# Fitting a minibinder to a cyclophilin-like domain

How does a small helical protein grip a surface where aromatic rings lie among charged side chains and exposed backbone? Covering the rings is favorable, but any polar group stripped of water needs a new partner. That was the problem posed by this site on a cyclophilin-like domain-containing protein from Bacteroidota.

The target sequence: MKLLILSMLWMTFGNSETMMKNISSMEQTVLIKGKIKVGEENFPVVYYDNPTSRSLVAQMPFTVTLEDYAGIEKIFYPPQSLNKDDAPEGAEPQIGDLMYYAPWGDVAIFYKNFRFASGLIPLGKVEHLEILMSAVKANAFRATFETE

The starting minibinder, 71 residues long: DLLADFIRATDPEGRDLVLDFLERRGDEELYERASAAYEAFEAAGDNATQEIRKELRNVVGEAIEEYLEEQ

This is the structural model for those sequences.
């Protein structure tokens, strides 16, 4: 009886596991457009549709002082604390983002990227942040937030 | 990155980093102010007023500025 030596069959499995990343990662529904008024200049902002951003928009118009924090953001305190319902665990800021930091109760406008931080809640985005930053060089300044 | 840890300094680990830094720097006035702000914040928990939260962020912000000056 002769031994057949030919059946080292390396079956490559056609791995048809399609890793579908159902990360609806960037689709934030725009609630409204608004503006930040500094002196006579207006700077457009888009706001997302979530309970936190809705609670900020509901307070408009308001005037606050924006101050630099940590060389990465301008911050203000909204007149009233924002709604945290349905908030994500956190977020990773990009340049132009507006976010609420629930532990401190402030709103930040980021002018540098920052790593993921728990407690950050996306609110919206300043369009053309570079124009705002060029127009306002003071470390602290008054700004009015209003709907368009 | 220590800067990033200071920015998120609302838990006991972040508190200890801030207070340890201020103690080593020898800024006794800011240390005492930060310690009191953390005590008020932690005692209030979810009931912390905006005033309590703002004071804590202010003292942490001042600690960050001192840290950045040393860099």
């Amino acid at each position: 009886m002769k031994l057949l030596i030919l059946s080292m069959l390396w079956m490559t499995f056609g791995n048809s596991e399609t890793m579908m990343k159902n990360i609806s990662s960037m689709e934030q529904t725009v609630l409204i457009k608004g503006k930040i008024k500094v002196g006579e200049e207006n700077f457009p902002v888009v706001y997302y549709d979530n309970p936190t951003s809705r609670s900020l928009v509901a307070q408009m118009p308001f005037t606050v002082t924006l101050e630099d924090y940590a060389g990465i953001e301008k911050i203000f305190y909204p007149p009233q604390s924002l709604n945290k319902d349905d908030a994500p665990e956190g977020a990773e800021p990009q340049i132009g983002d507006l976010m609420y930091y629930a532990p401190w109760g402030d709103v930040a406008i980021f002018y540098k990227n920052f790593r993921f931080a728990s407690g950050l809640i996306p609110l919206g985005k300043v369009e053309h942040l570079e124009i705002l930053m060029s127009a306002v060089k003071a470390n602290a300044f008054r700004a009015t937030f209003e709907t368009e | 990155d220590l800067l990033a840890d200071f920015i998120r300094a609302t838990d006991p680990e972040g508190r200890d980093l801030v207070l340890d830094f201020l103690e080593r720097r020898g800024d006794e006035e800011l240390y005492e102010r930060a310690s009191a702000a953390y005590e008020a914040f932690e005692a209030a928990g979810d009931n912390a007023t905006q005033e309590i939260r703002k004071e804590l962020r202010n003292v942490v912000g001042e600690a960050i500025e001192e840290y950045l000056e040393e860099q």

All structures and binding outcomes here were computed, and none was measured at the bench. At each step, a script mutated the incumbent, the best binder so far, and only improvements were carried forward.

## 1. T10S

T10S was predicted to boost binding greatly and gave a new incumbent. In a binder loop, Thr10 had rested against the target's Pro103 and Trp104. Serine kept both and also met target Tyr101, forming a hydrogen bond, while binder Arg8 gained contact with target Phe114, and binder Phe41 with Trp104. Shedding a methyl group may have let the loop settle closer.

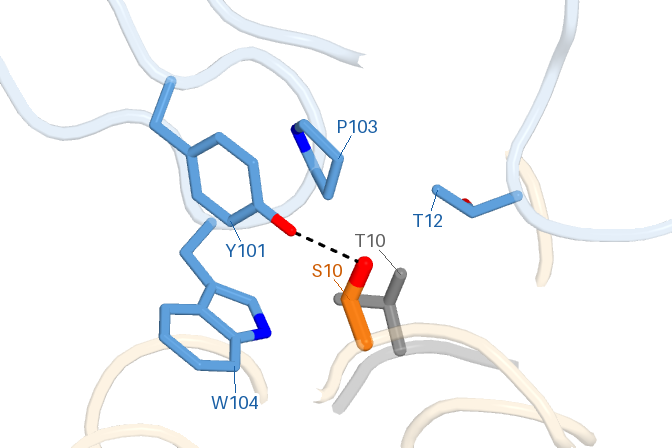
T10S beside Tyr101, Pro103 and Trp104, with the old side chain gray, the new one orange and target residues blue. These views use one predicted model apiece and draw its polar contacts as dashes; the discussion ignores those that don't recur across predictions.

## 2. R8I

With R8I, computed binding went down sharply. In the same loop, isoleucine preserved arginine's contacts with the target's Tyr101, Phe114 and Ala117, but lost its salt bridge to Glu73. Binder Ile7 also lost a backbone hydrogen bond to target Tyr69, so the branched side chain may have disturbed the neighboring backbone.

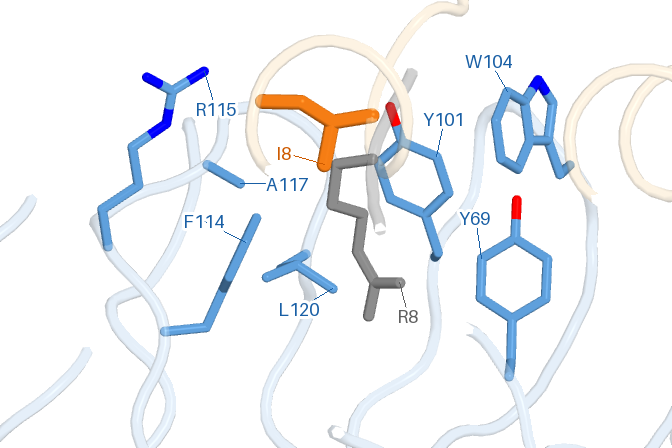
R8I among target Tyr69, Tyr101, Phe114 and Ala117.

## 3. R8H+Y38T

R8H+Y38T was far inferior by the score. The variant could not be placed reliably on the target, leaving no new contacts to interpret. Binder Tyr38, in helix 3, had made no steady target contact and perhaps supported the fold, but this step isolated neither mutation.

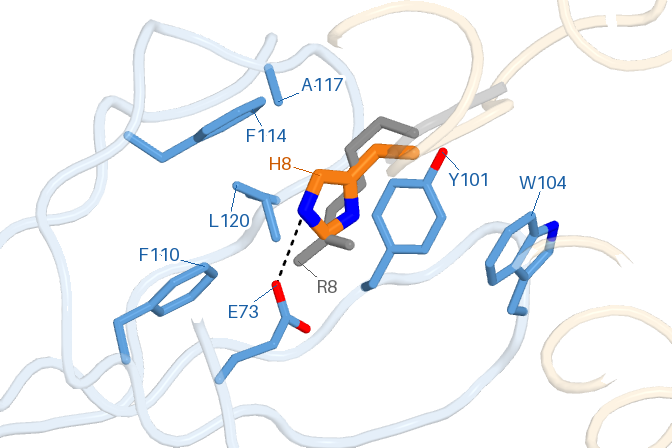
R8H near target Glu73, Tyr101 and Phe114.

## 4. L3Y+R8H

The L3Y+R8H variant was expected to be a much stronger binder and became the incumbent. In helix 1, Leu3 had lacked a steady partner, whereas tyrosine hydrogen-bonded to the backbone of target Ala70. His8 gave up the salt bridge but still held the target's Tyr101, Phe114 and Ala117. Neither mutation could take sole credit, although the salt bridge was evidently dispensable here.

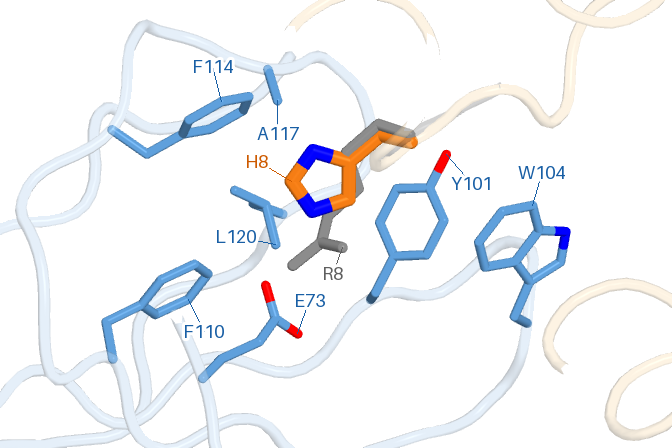
R8H with target Glu73, Tyr101, Phe114 and Ala117.

## 5. L56D

L56D was predicted to be very harmful. Leu56, in helix 4, had lain against target Trp104, and aspartate replaced that packing with a hydrogen bond. The bond probably could not repay the loss of nonpolar cover and the cost of partly burying a charge.

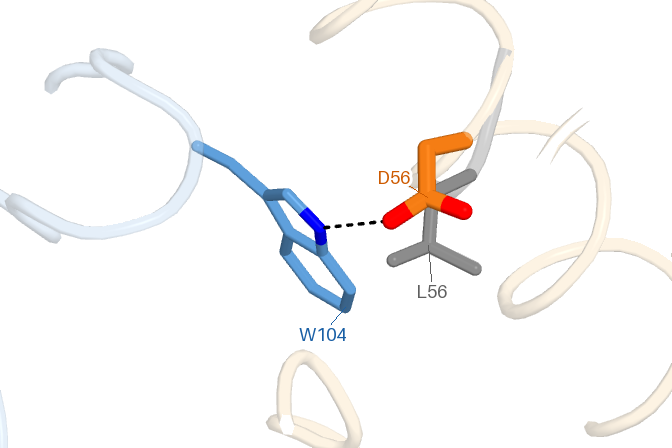
L56D beside target Trp104.

## 6. R53K

R53K was predicted to be harmless, without displacing the incumbent. Arg53, also in helix 4, had touched the target's Trp104 and hydrogen-bonded to its Ala102 backbone. Lysine lost the bond but lay along Pro103 and Trp104, suggesting that another long, positive side chain could serve.

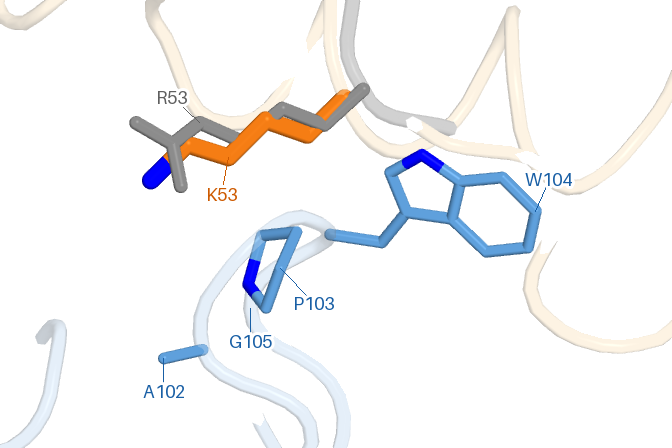
R53K near target Ala102, Pro103 and Trp104.

## 7. R57Q+V60D

R57Q+V60D was predicted to diminish binding severely. From helix 4, Arg57 had contacted the target's Tyr69, Ile75 and Trp104, and Val60 had touched the same tryptophan. No trustworthy arrangement emerged for the variant. A carboxylate beside that ring was a plausible cause, though the mutations were not separated.

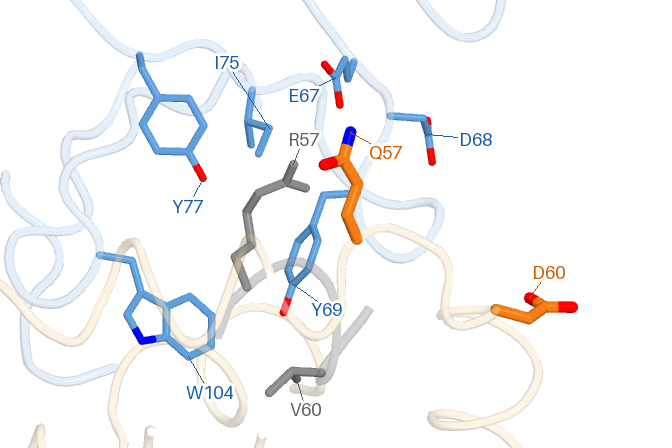
R57Q+V60D laid onto the earlier design's pose, near target Tyr69, Ile75 and Trp104.

## 8. R53M

R53M sent computed binding far down. Methionine touched the target's Trp104 and Gly105 without bonding to Ala102, while binder Gln50 and Ile64 lost contact with target Tyr77 and Ala70, respectively. Since lysine had also done without that bond, the missing positive charge seemed the better explanation.

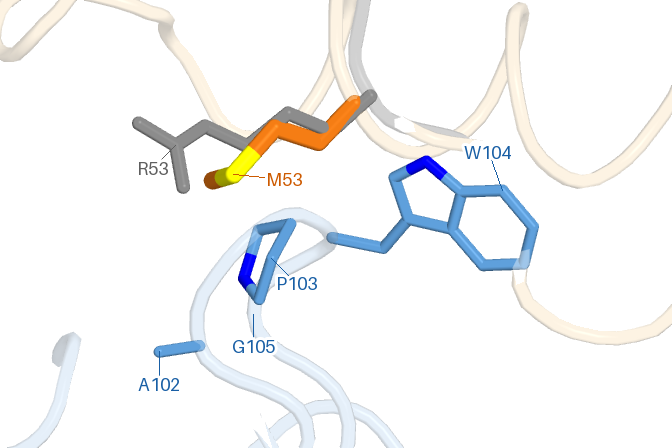
R53M beside target Ala102, Trp104 and Gly105.

## 9. R53Y

The R53Y variant was expected to be a much weaker binder. Its position on the target was uncertain, but a rigid, neutral ring presumably made a poor substitute for the flexible cation that had reached the target's backbone.

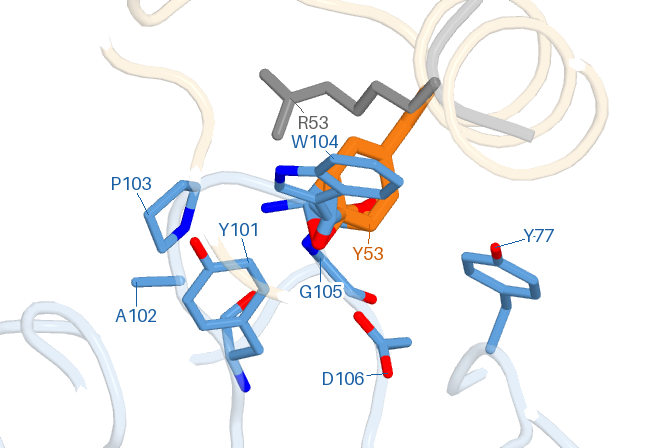
R53Y near target Ala102, Pro103, Trp104 and Asp106.

## 10. I7T+H8Y

I7T+H8Y was inferior by the score. Tyr8 added a hydrogen bond to the target's Glu73 and contacts with its Phe110 and Leu120. In helix 1, however, Thr7 lost isoleucine's packing against target Ala70 and Ile72. A polar group in that nonpolar niche may have outweighed the gains.

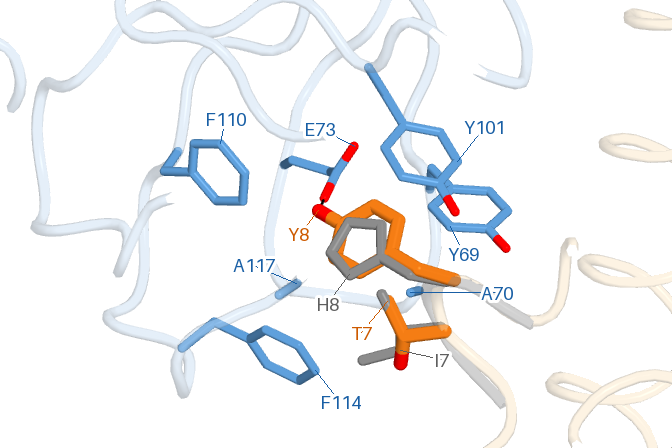
I7T+H8Y among target Ala70, Glu73, Phe110 and Phe114.

## 11. I7F+K54A

I7F+K54A was predicted to be strongly harmful. Ile7 had fitted among the target's Ala70, Ile72 and Phe114, and Lys54, in helix 4, had leaned on target Tyr77. Phenylalanine may have been too large, but with two mutations and no dependable complex, that remained a guess.

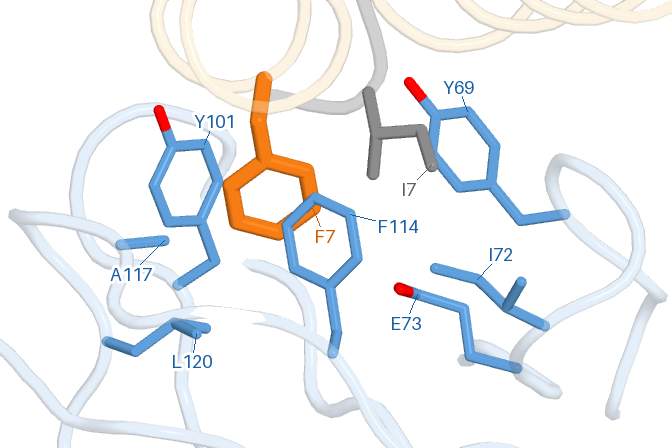
I7F near target Tyr69, Ile72 and Phe114.

## 12. A9D

Computed binding went down steeply with A9D. The binder's loop residue Ala9 had only grazed target Trp104, and the variant had no reliable placement, so contacts did not explain the loss. Charge may have been unwelcome so near the ring.

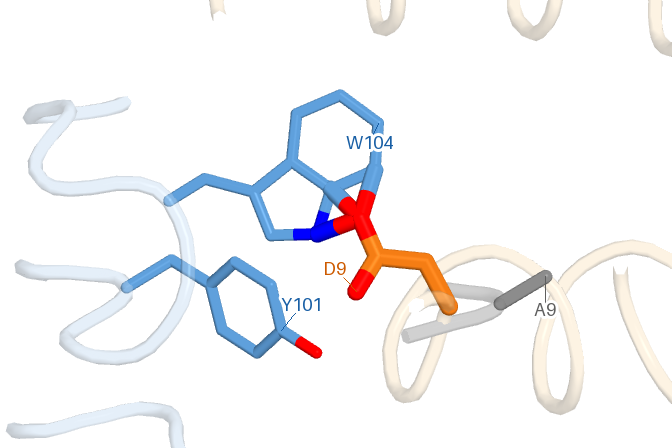
A9D beside target Tyr101 and Trp104.

## 13. I7V

I7V was predicted to be helpful and entered the incumbent. Valine retained the backbone hydrogen bond to target Tyr69 and the packing on Ala70 and Phe114, but no longer reached Ile72. Losing a contact hardly explained the gain; perhaps a smaller, still nonpolar side chain fitted with less strain.

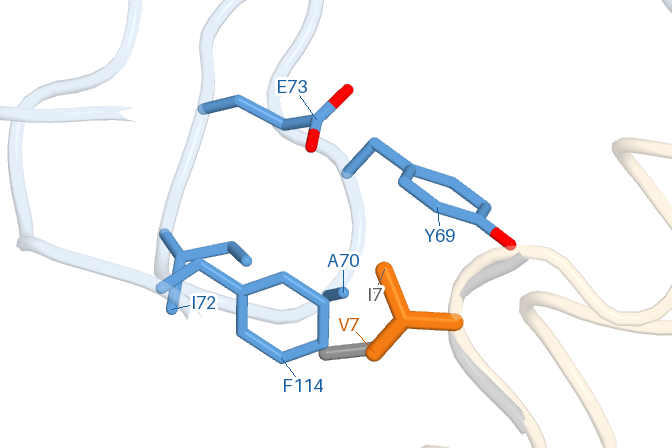
I7V among target Tyr69, Ala70, Ile72 and Phe114.

## 14. H8Y

H8Y alone left computed binding about level, so histidine stayed. Tyrosine again added the target's Glu73, Phe110 and Leu120 as partners, showing that extra contacts need not improve a prediction. This also pointed to threonine as the likelier liability in step 10.

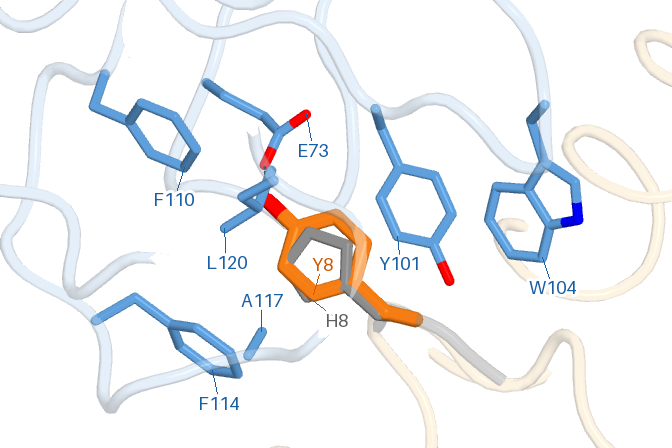
H8Y with target Glu73, Tyr101, Phe110 and Leu120.

## 15. L56F

L56F was predicted to diminish binding greatly. Where leucine had sat against target Trp104, phenylalanine yielded no convincing complex. Together with the aspartate result, this suggested that the position needed leucine's shape as well as its nonpolar character.

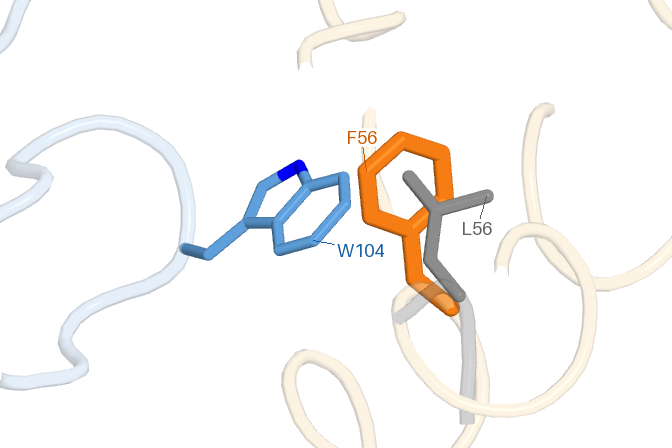
L56F next to target Trp104.

## 16. K54G

K54G was about equal by the score and was not kept. Glycine nearly abandoned target Tyr77, while binder Gln50 gained a hydrogen bond to the target's Trp104 backbone, and binder Arg53 one to target Ser81. Either these compensated, or the lysine had contributed little.

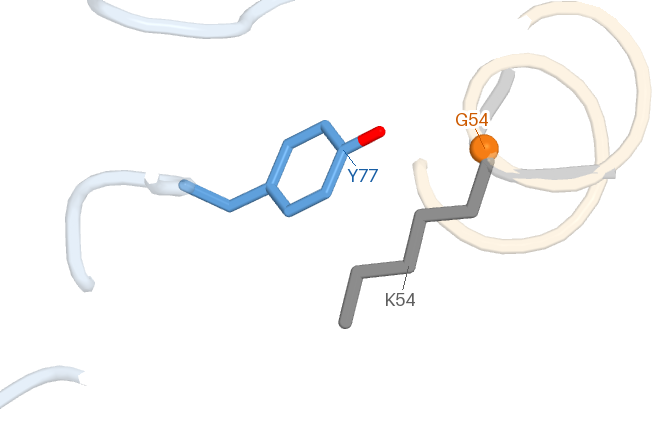
K54G beside target Tyr77.

## 17. R57K

R57K was predicted to be harmless, and the incumbent stood. Lysine kept arginine's contacts with the target's Tyr69, Ile75 and Trp104 and added salt bridges to its Glu73 and Asp106. Their attraction may have been offset by the cost of removing water from the charges.

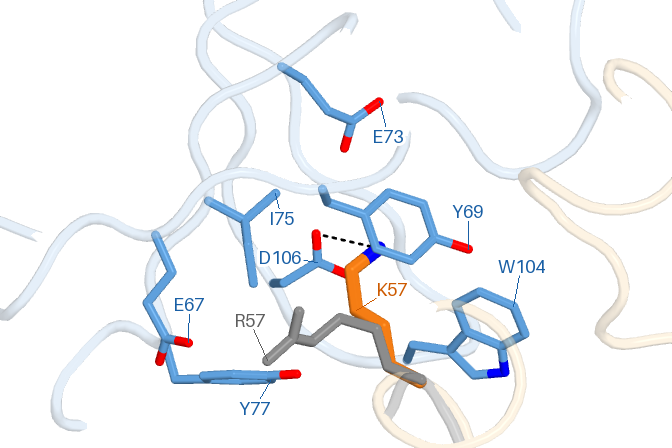
R57K among target Tyr69, Glu73, Trp104 and Asp106.

## 18. R57N

Computed binding hardly moved with R57N, so arginine remained. The shorter asparagine lost the target's Tyr69 and Ile75, kept Trp104 and hydrogen-bonded to Tyr77. Positive charge appeared optional here, making V60D the stronger suspect in step 7.

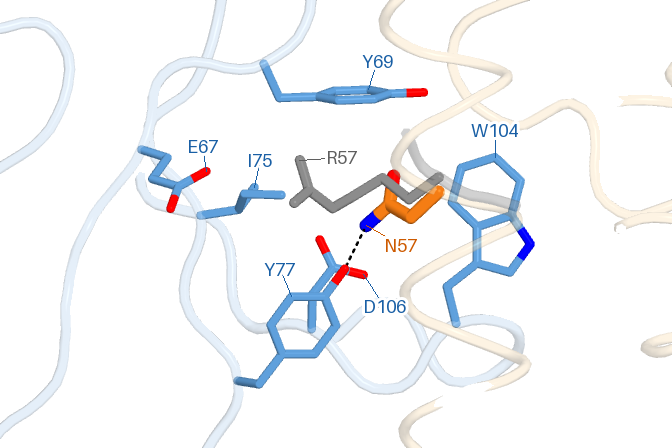
R57N near target Tyr69, Ile75, Tyr77 and Trp104.

## 19. A4E

The A4E variant was expected to bind about as well and was not adopted. In helix 1, glutamate kept alanine's contacts with the target's Phe114 and Arg115 and added a salt bridge to the latter. Binder Asp5 already paired with that arginine, perhaps leaving little to gain.

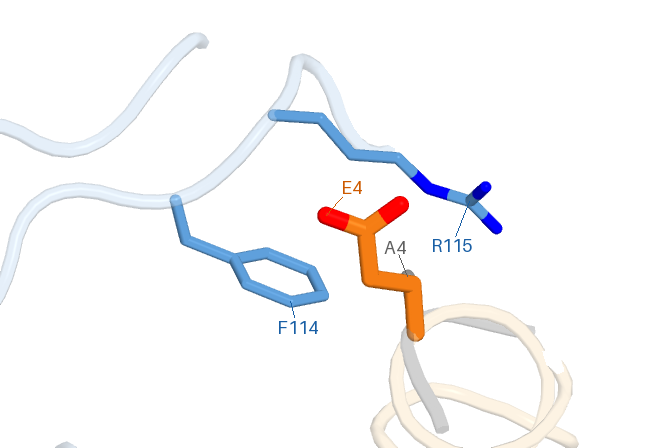
A4E beside target Phe114 and Arg115.

## What the predictions favored

The best design carried L3Y+I7V+R8H+T10S and was expected to be a far stronger binder than the start, with a confidently modelled interface.

Its sequence: DLYADFVHASDPEGRDLVLDFLERRGDEELYERASAAYEAFEAAGDNATQEIRKELRNVVGEAIEEYLEEQ

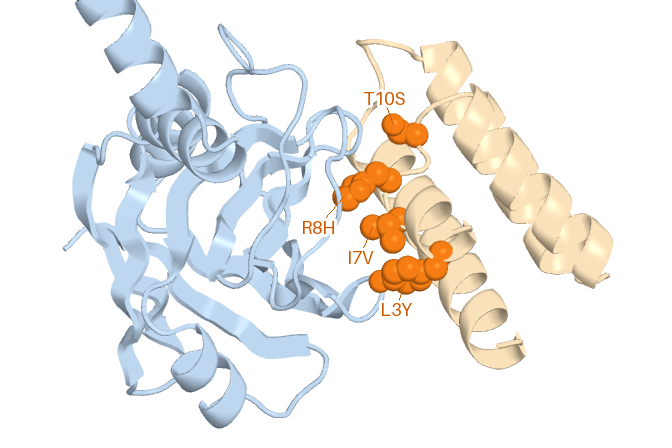
The final complex, with the target pale blue, the binder pale orange and the side chains of L3Y+I7V+R8H+T10S as orange spheres.

The predictions favored a snug collar around the target's Trp104, built from binder Ser10, Phe41 and helix 4. That meant a small hydroxyl side chain at position 10, leucine at 56, probably a nonpolar residue at 60, and a flexible cation at 53. Binder positions 54 and 57 were more forgiving.

A second patch covered the target's Tyr69, Ala70, Tyr101, Phe114 and Arg115. There the predictions favored compact, nonpolar valine at binder position 7 and a polar aromatic ring, histidine or tyrosine, at 8. Binder Asp5 supplied a salt bridge and Tyr3 a hydrogen bond to the target backbone, though neither was tested alone.

The binder changes to avoid were aspartate at 9, 56 and probably 60, isoleucine at 8, neutral replacements at 53, and phenylalanine at 56 and possibly 7. Extra salt bridges brought no predicted gain; the computed interface seemed to reward close fit around the target's rings more than added contacts.